# Minibinder variants against a PerC family regulator

The target is a PerC family transcriptional regulator from Enterobacteriaceae. Its binding site combines a helical surface, where arginines sit among leucines and threonines, with neighbouring loops that expose backbone groups.

Target sequence: MTSERINQIDQVAVVVRHIPGCVLQDVCEALDITSSSAGNFLRKLTNSGTVIREHNGTQYTYTAVPGADIPDVVLPFMLDKPDPARIESAERIARELESRGLWRRAATVYTDILGLACNAHEVLRISQRRDACLRTARRW

Starting binder, 80 residues: SSPRERREIIVRVLVQLSRAELAKIDRTPTRDEIRAALGRAARKMLVTDESILAAVFAHLKIIVDAKRQLRELDEADAAQ

In silico complex, binder last:
């Protein structure tokens, strides 16, 4: 279970620092909280001077005050989602190298794919393919 | 996102953050250096779940070992 040990108001502050000029919906989506909760926290942060509220003509936007006391942490929303197309593309390159008998180069690409893997099943599968390439390279 | 998807994102990011630190070492990182890099990444992400940390450590070890193996092969070729 992921530990979210900082309170929700500080989490909202982290969102606003990460996305300058963000709107209420951005906070809701980043933290998977209701509009009512996000709005309450944003109001409190604005009132405390942690966040600057402005209006873009359509809705309020929020930006962190430079130097505000906001925890230096990384939350899950700040991270790129898994990109299966990137793994699939790299794997296609590795298979092309295998078809050409370039086993060492294929193993190098499989090693790079290990850094993109997101679960134990992918790690095992890619590791096994990599090891097979190196066994084949030794025979030649 | 589902709990499984969230776990996968956390694992991937811990691996990425740890690898960025380990890349600064011009040699094969030691087991202690891998654990230290993971510890710093985990603190930054507020992750304390030991099953996640164990999975990330195992993943990092596999990557480090794979890179060491390739480096040893390259060195053997250059010596011929």

The binder's first and second helices meet the target's loops, while its third lies along the helical surface. All structures and outcomes here come from computational prediction, with nothing measured in a lab. Each variant is made from the incumbent, the best design so far, and compared with it.

## 1. Arg12His/Ala66Ile

Arg12His/Ala66Ile scores below the starting design. Binder Arg12, in the first helix, originally hydrogen bonds to the backbone of target Asp80 and Lys81, while Ala66, in the third, rests against target Arg130. The variant cannot be placed reliably on the target, so its contacts are unknown and neither mutation can be singled out.

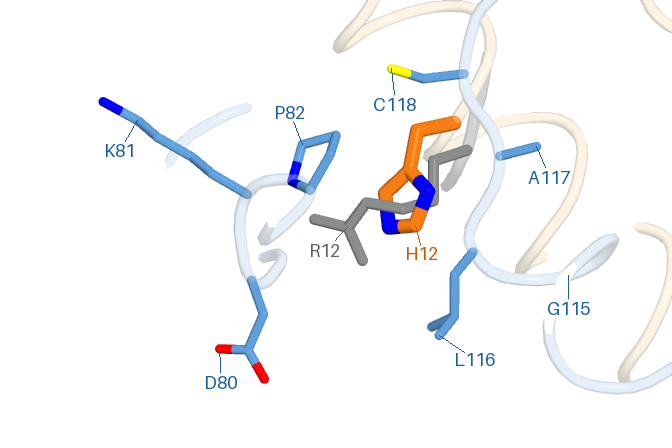
Arg12His near target Asp80, Lys81 and Cys118, with the old side chain gray, the new one orange and target residues blue. These views use one predicted model apiece and draw its polar contacts as dashes; only those that persist from model to model count as bonds in the text.

## 2. Glu8Val/Arg19Ser

Glu8Val/Arg19Ser ranks far lower than the starting design. Both positions lie in the binder's first helix, where Glu8 leans on target Asn119 and Arg19 only grazes target Gly115. Two long, charged side chains become short and neutral, but there is no dependable model of the complex to show which change matters.

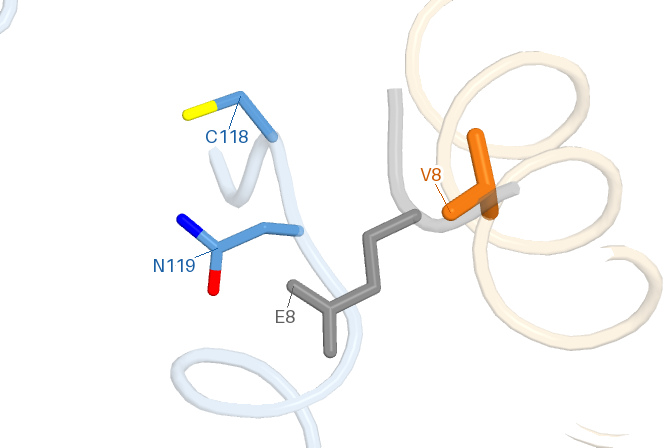
Glu8Val beside target Cys118 and Asn119.

## 3. Asp74Glu

Asp74Glu is a poorer predicted binder than the starting design. Asp74, late in the binder's third helix, forms a salt bridge with target Arg104. Glutamate keeps the charge but is longer by a methylene group, which may suit that pairing less well. The variant's placement is too uncertain to confirm this.

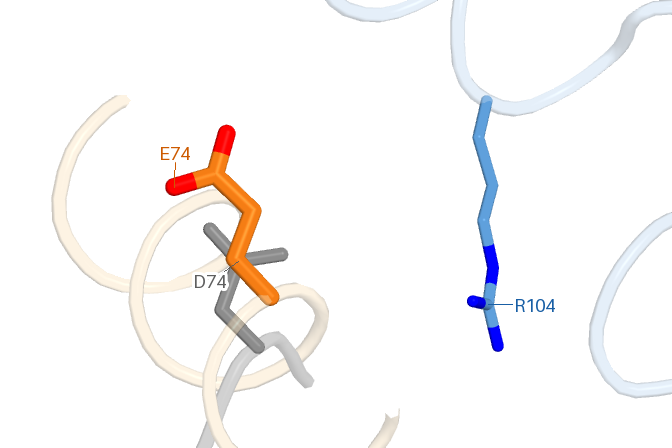
Asp74Glu beside target Arg104.

## 4. Glu8Lys/Ile9Phe

Glu8Lys/Ile9Phe scores far below the starting design. In the first helix, it reverses the charge beside target Asn119 and puts a ring where binder Ile9 fits against target Leu79 and Pro82. Either change could disturb the fit against these loops, but the prediction yields no trustworthy arrangement to inspect.

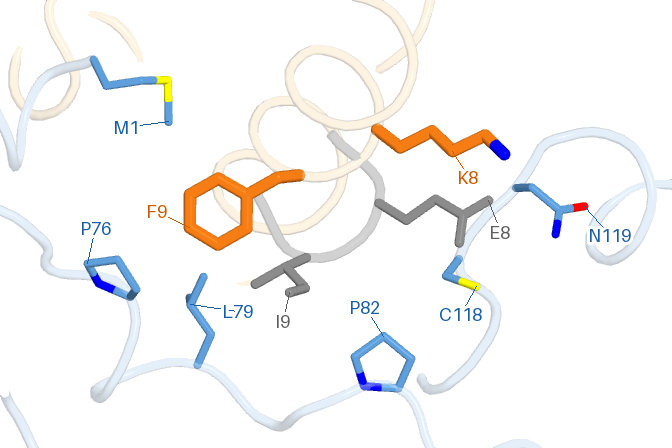
Glu8Lys/Ile9Phe near target Leu79, Pro82, Cys118 and Asn119.

## 5. Arg12Tyr

Arg12Tyr ranks far higher than the starting design and becomes the incumbent. Arginine's hydrogen bonds to the backbone of target Asp80 and Lys81 give way to tyrosine packing against target Lys81, Pro82 and Leu116. Binder Ile9 also reaches target Lys81, and binder Gln16 gains a hydrogen bond to the backbone of target Gly115. The ring probably fills a partly nonpolar space between two loops better than a flexible, charged chain does.

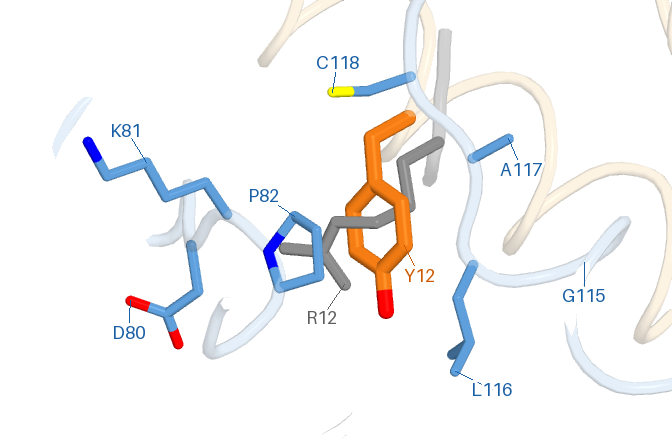
Arg12Tyr among target Asp80, Lys81, Pro82 and Leu116.

## 6. Arg19Tyr/Ala66Ile

Arg19Tyr/Ala66Ile is predicted to bind far worse than the incumbent, which now carries Tyr12. Beforehand, binder Arg19 hardly meets target Gly115, whereas binder Ala66 sits against target Arg130 and hydrogen bonds to it through the backbone. A branched isoleucine might crowd that spot, but without a reliable complex or separate mutations, the cause stays open.

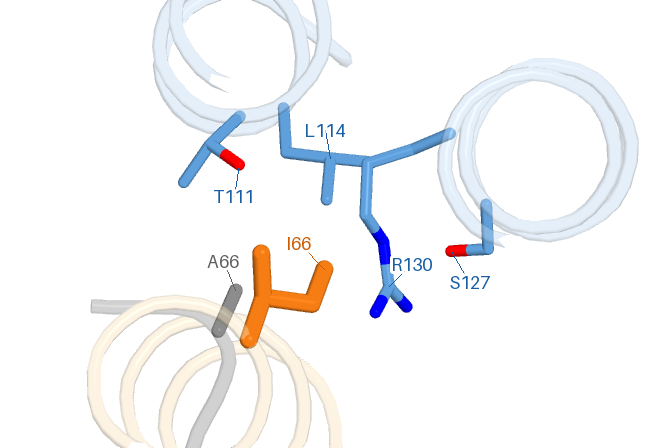
Ala66Ile near target Leu114, Ser127 and Arg130.

## 7. Lys44Tyr/Leu70Met

Lys44Tyr/Leu70Met scores about level with the incumbent and is not kept. Binder Lys44, in the second helix, has a salt bridge to target Asp72 and a backbone hydrogen bond with target Val74, while tyrosine makes no lasting contact. In the third helix, Leu70 touches target Thr108 and Thr111, and methionine meets Arg104, Ala107, Thr108 and Leu134.

The binder also shifts: its Ala20 reaches target Val74 as its Met45 leaves that residue, and its Val13 leaves target Leu79. Gains and losses may cancel.

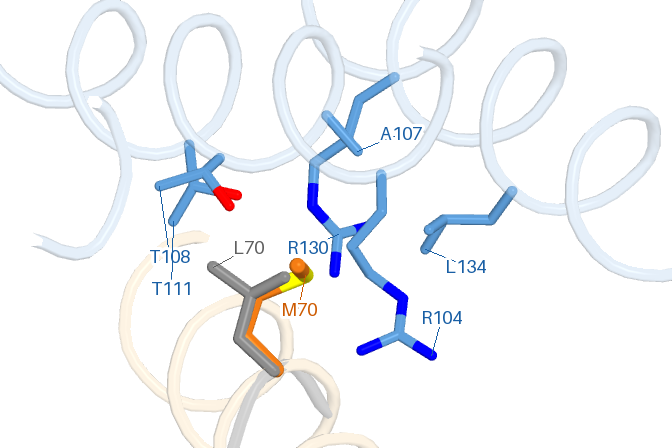
Leu70Met near target Arg104, Ala107, Thr108 and Leu134, with the old binder overlaid on the new pose.

## 8. Asp49Phe

Asp49Phe leaves the ranking essentially unchanged, so the incumbent stays. Position 49 lies in a binder loop, and neither side chain touches the target consistently. That probably explains why such a large chemical change has so little effect.

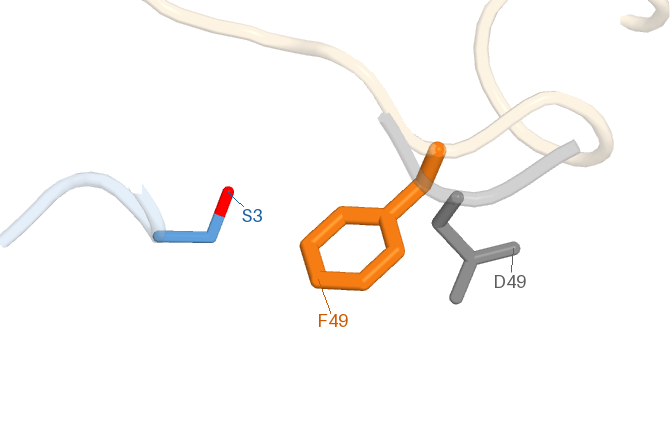
Asp49Phe with target Ser3.

## 9. Glu8Lys/Ala66Leu

Glu8Lys/Ala66Leu is a far poorer predicted binder than the incumbent. Lysine keeps the contact with target Cys118 but loses glutamate's packing and hydrogen bond with Asn119. Leucine retains alanine's interactions with target Arg130, yet nearby binder Ile62 comes off target Leu114. Binder Arg19 gains contact with target Gly115. The lost hydrogen bond, the added bulk in the third helix, or both could be responsible.

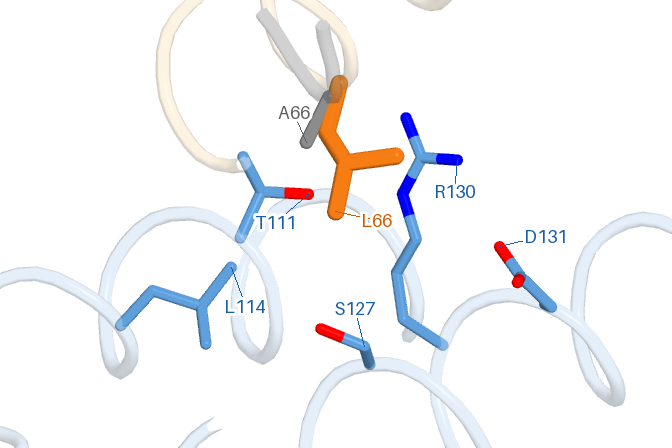
Ala66Leu near target Leu114, Ser127 and Arg130.

## 10. Lys44Tyr

On its own, Lys44Tyr ranks lower than the incumbent. Tyrosine rests against target Val74 but lacks both the backbone hydrogen bond to it and the salt bridge to Asp72. Binder Met45 moves from target Val74 to Pro76, and binder Arg6 and Ile9 pick up target Asp32 and Pro76, respectively. This packing apparently does not replace the polar links. In variant 7, Leu70Met or the accompanying shift may offset their loss.

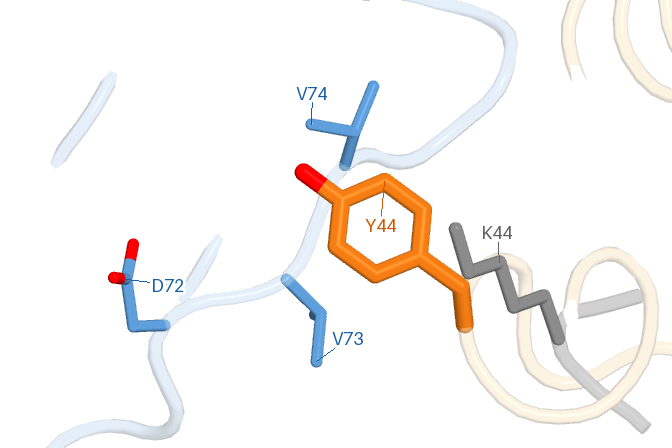
Lys44Tyr beside target Asp72, Val73 and Val74.

## 11. Ile62Asn

With Ile62Asn, the design scores far below the incumbent. Binder Ile62, in the third helix, covers target Leu114 and Val123, whereas asparagine hydrogen bonds to target Ser127 and Arg130. Among other rearrangements, binder Ala66 and Gln69 lose their own hydrogen bonds to Arg130. The new polar contacts seem a poor trade for hydrophobic packing and the existing network around that arginine.

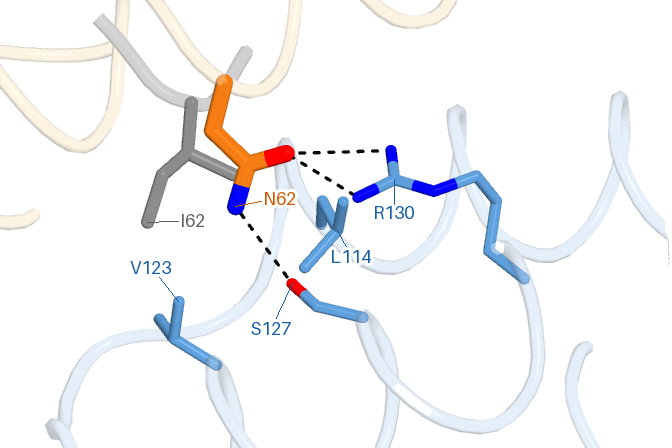
Ile62Asn among target Leu114, Val123, Ser127 and Arg130.

## 12. Leu70Phe

Leu70Phe is predicted to bind worse than the incumbent. The ring keeps leucine's contact with target Thr108 and trades Thr111 for Ala107 and Leu134, while binder Leu73 loses its hold on target Leu134. A rigid aromatic group may be too bulky to fit here without displacing its neighbour.

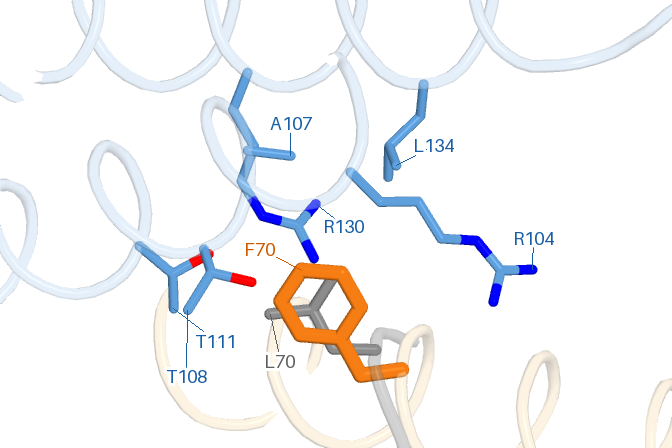
Leu70Phe near target Ala107, Thr108, Thr111 and Leu134.

## 13. Leu70Asp

Leu70Asp ranks about even with the incumbent and is not carried forward. In place of leucine's packing against target Thr108 and Thr111, aspartate hydrogen bonds to Thr111 and forms a salt bridge with target Arg130. The backbone of binder Leu73 also gains a hydrogen bond to target Arg104. With polar partners within reach, these interactions appear to make up for the lost packing.

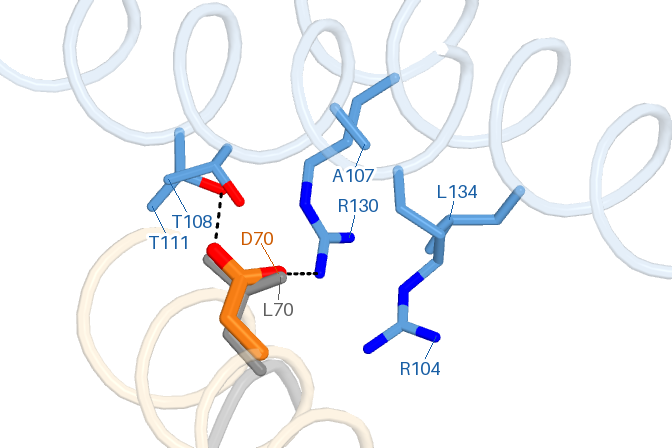
Leu70Asp near target Thr108, Thr111 and Arg130.

## 14. Tyr12Phe

Tyr12Phe scores much the same as the incumbent, which keeps its tyrosine. Phenylalanine preserves the contacts with target Lys81, Pro82 and Leu116 and adds Asp80, while binder Arg19 settles against target Gly115. Since removing the hydroxyl makes little difference, the ring probably supplies most of the benefit at position 12.

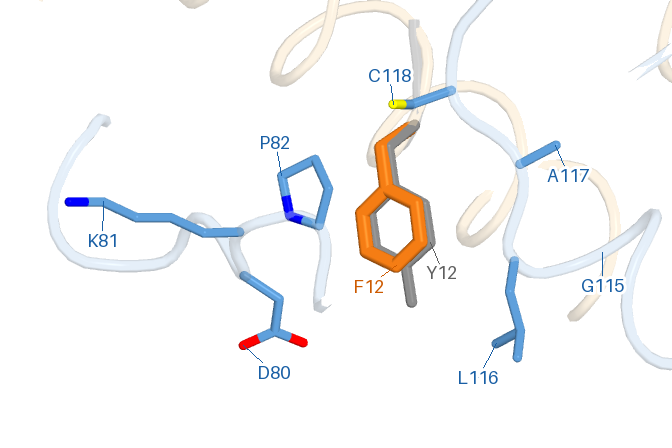
Tyr12Phe among target Asp80, Lys81, Pro82 and Leu116.

## 15. Val13Asn/Arg19Met

Val13Asn/Arg19Met is a far better predicted binder, and both first-helix mutations join Tyr12 in the incumbent. Asparagine keeps valine's contact with target Leu79 and adds a hydrogen bond to the backbone of Asp80. Methionine has no persistent contact, where arginine merely brushes target Gly115. Binder Ile9 and Met45 gain packing against target Pro82 and Leu79, respectively, while binder Glu8 loses its packing against target Asn119.

The new hydrogen bond is a plausible cause, but neither mutation is tested alone, so the gain belongs to the pair.

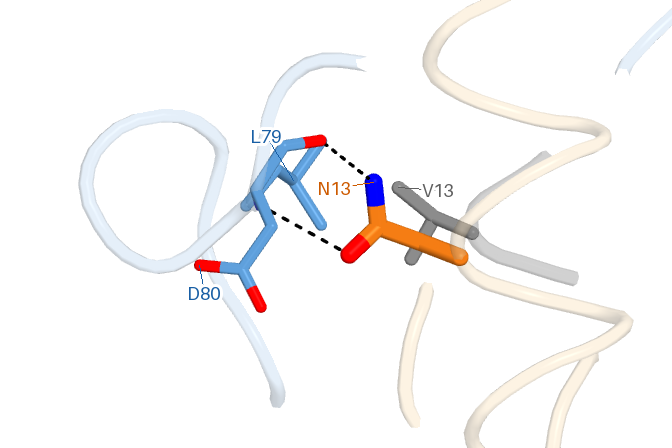
Val13Asn beside target Leu79 and Asp80.

## 16. Asn13Lys/Ile62Val

Asn13Lys/Ile62Val ranks lower than the new incumbent. Lysine still touches target Leu79 but drops the hydrogen bond to Asp80. Along the same target loop, binder Ile9 loses Pro82, and binder Tyr12 loses Asp80 and Lys81. Valine keeps isoleucine's contacts with target Leu114 and Val123. The losses cluster around position 13, although the smaller side chain at 62 may also contribute.

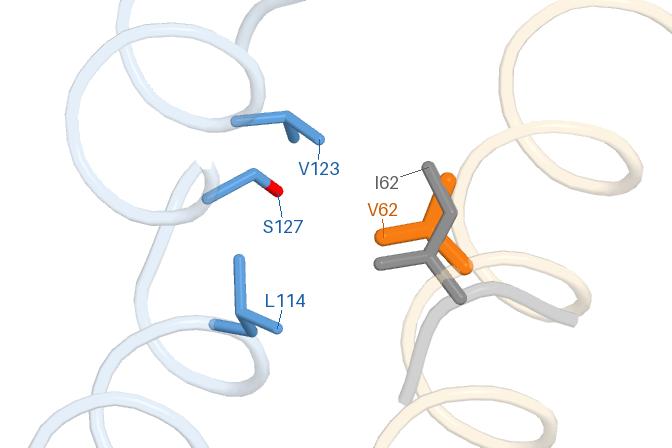
Ile62Val near target Leu114, Val123 and Ser127.

## 17. Leu70Trp

Leu70Trp scores below the incumbent. Tryptophan keeps leucine's contact with target Thr108, leaves Thr111 and spreads onto Arg104 and Ala107, while binder Leu73 loses contact with target Arg104. As with phenylalanine, a large ring seems to compete with Leu73 for the same surface.

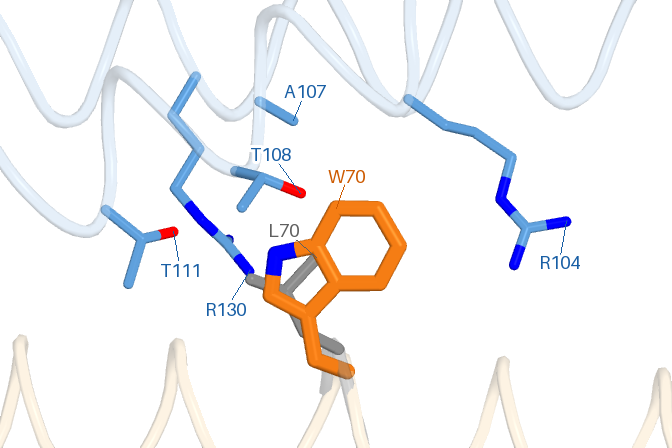
Leu70Trp near target Arg104, Ala107, Thr108 and Thr111.

## 18. Asp74Tyr

Asp74Tyr is predicted to bind about as well as the incumbent and is not kept. The salt bridge to target Arg104 gives way to packing against that arginine and a hydrogen bond to target Thr108. The exchange appears even, suggesting that a negative charge is not essential here.

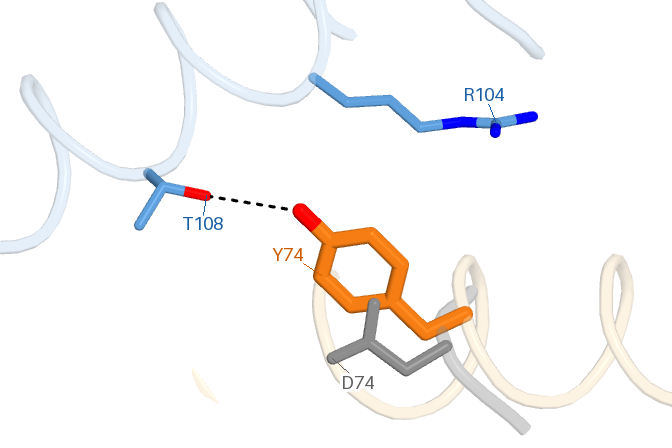
Asp74Tyr beside target Arg104 and Thr108.

## The resulting design

The best design overall is variant 15, which carries Arg12Tyr/Val13Asn/Arg19Met. It ranks far higher than the starting design, and its interface is predicted with confidence.

Final sequence: SSPRERREIIVYNLVQLSMAELAKIDRTPTRDEIRAALGRAARKMLVTDESILAAVFAHLKIIVDAKRQLRELDEADAAQ

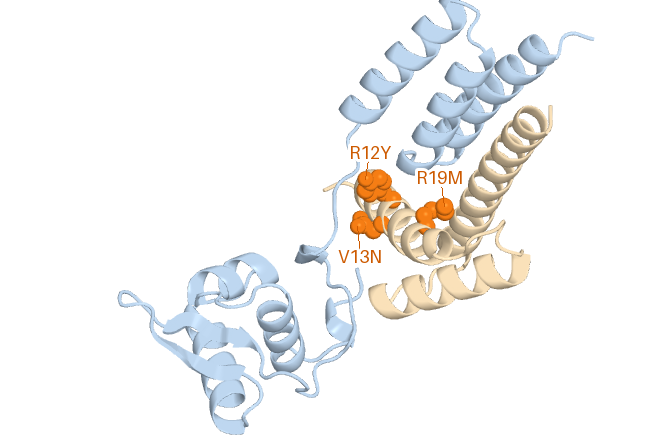
The whole final complex, with the target pale blue, the binder pale orange and the Arg12Tyr/Val13Asn/Arg19Met side chains as orange spheres.

## What this target wants from a binder

In the binder's first helix, the predictions favor an aromatic ring at position 12, tyrosine or phenylalanine, against target Lys81, Pro82 and Leu116. They also favor Asn13, which hydrogen bonds to the backbone of target Asp80, in combination with Met19. In the second helix, Lys44, paired with target Asp72, is preferred to tyrosine introduced alone.

In the third helix, the predictions favor a hydrophobic side chain such as isoleucine at 62, over target Leu114 and Val123. Position 70 accepts leucine or aspartate, and position 74 can engage target Arg104 with aspartate or tyrosine. Binder His59, Gln69 and Asp77 add modelled polar contacts but are untested.

The single changes to avoid are asparagine at 62 above all, then phenylalanine or tryptophan at 70, glutamate at 74 and tyrosine at 44. Keeping binder Glu8 and the small Ala66 also looks prudent: every variant that replaces either ranks lower, though always with a second mutation present.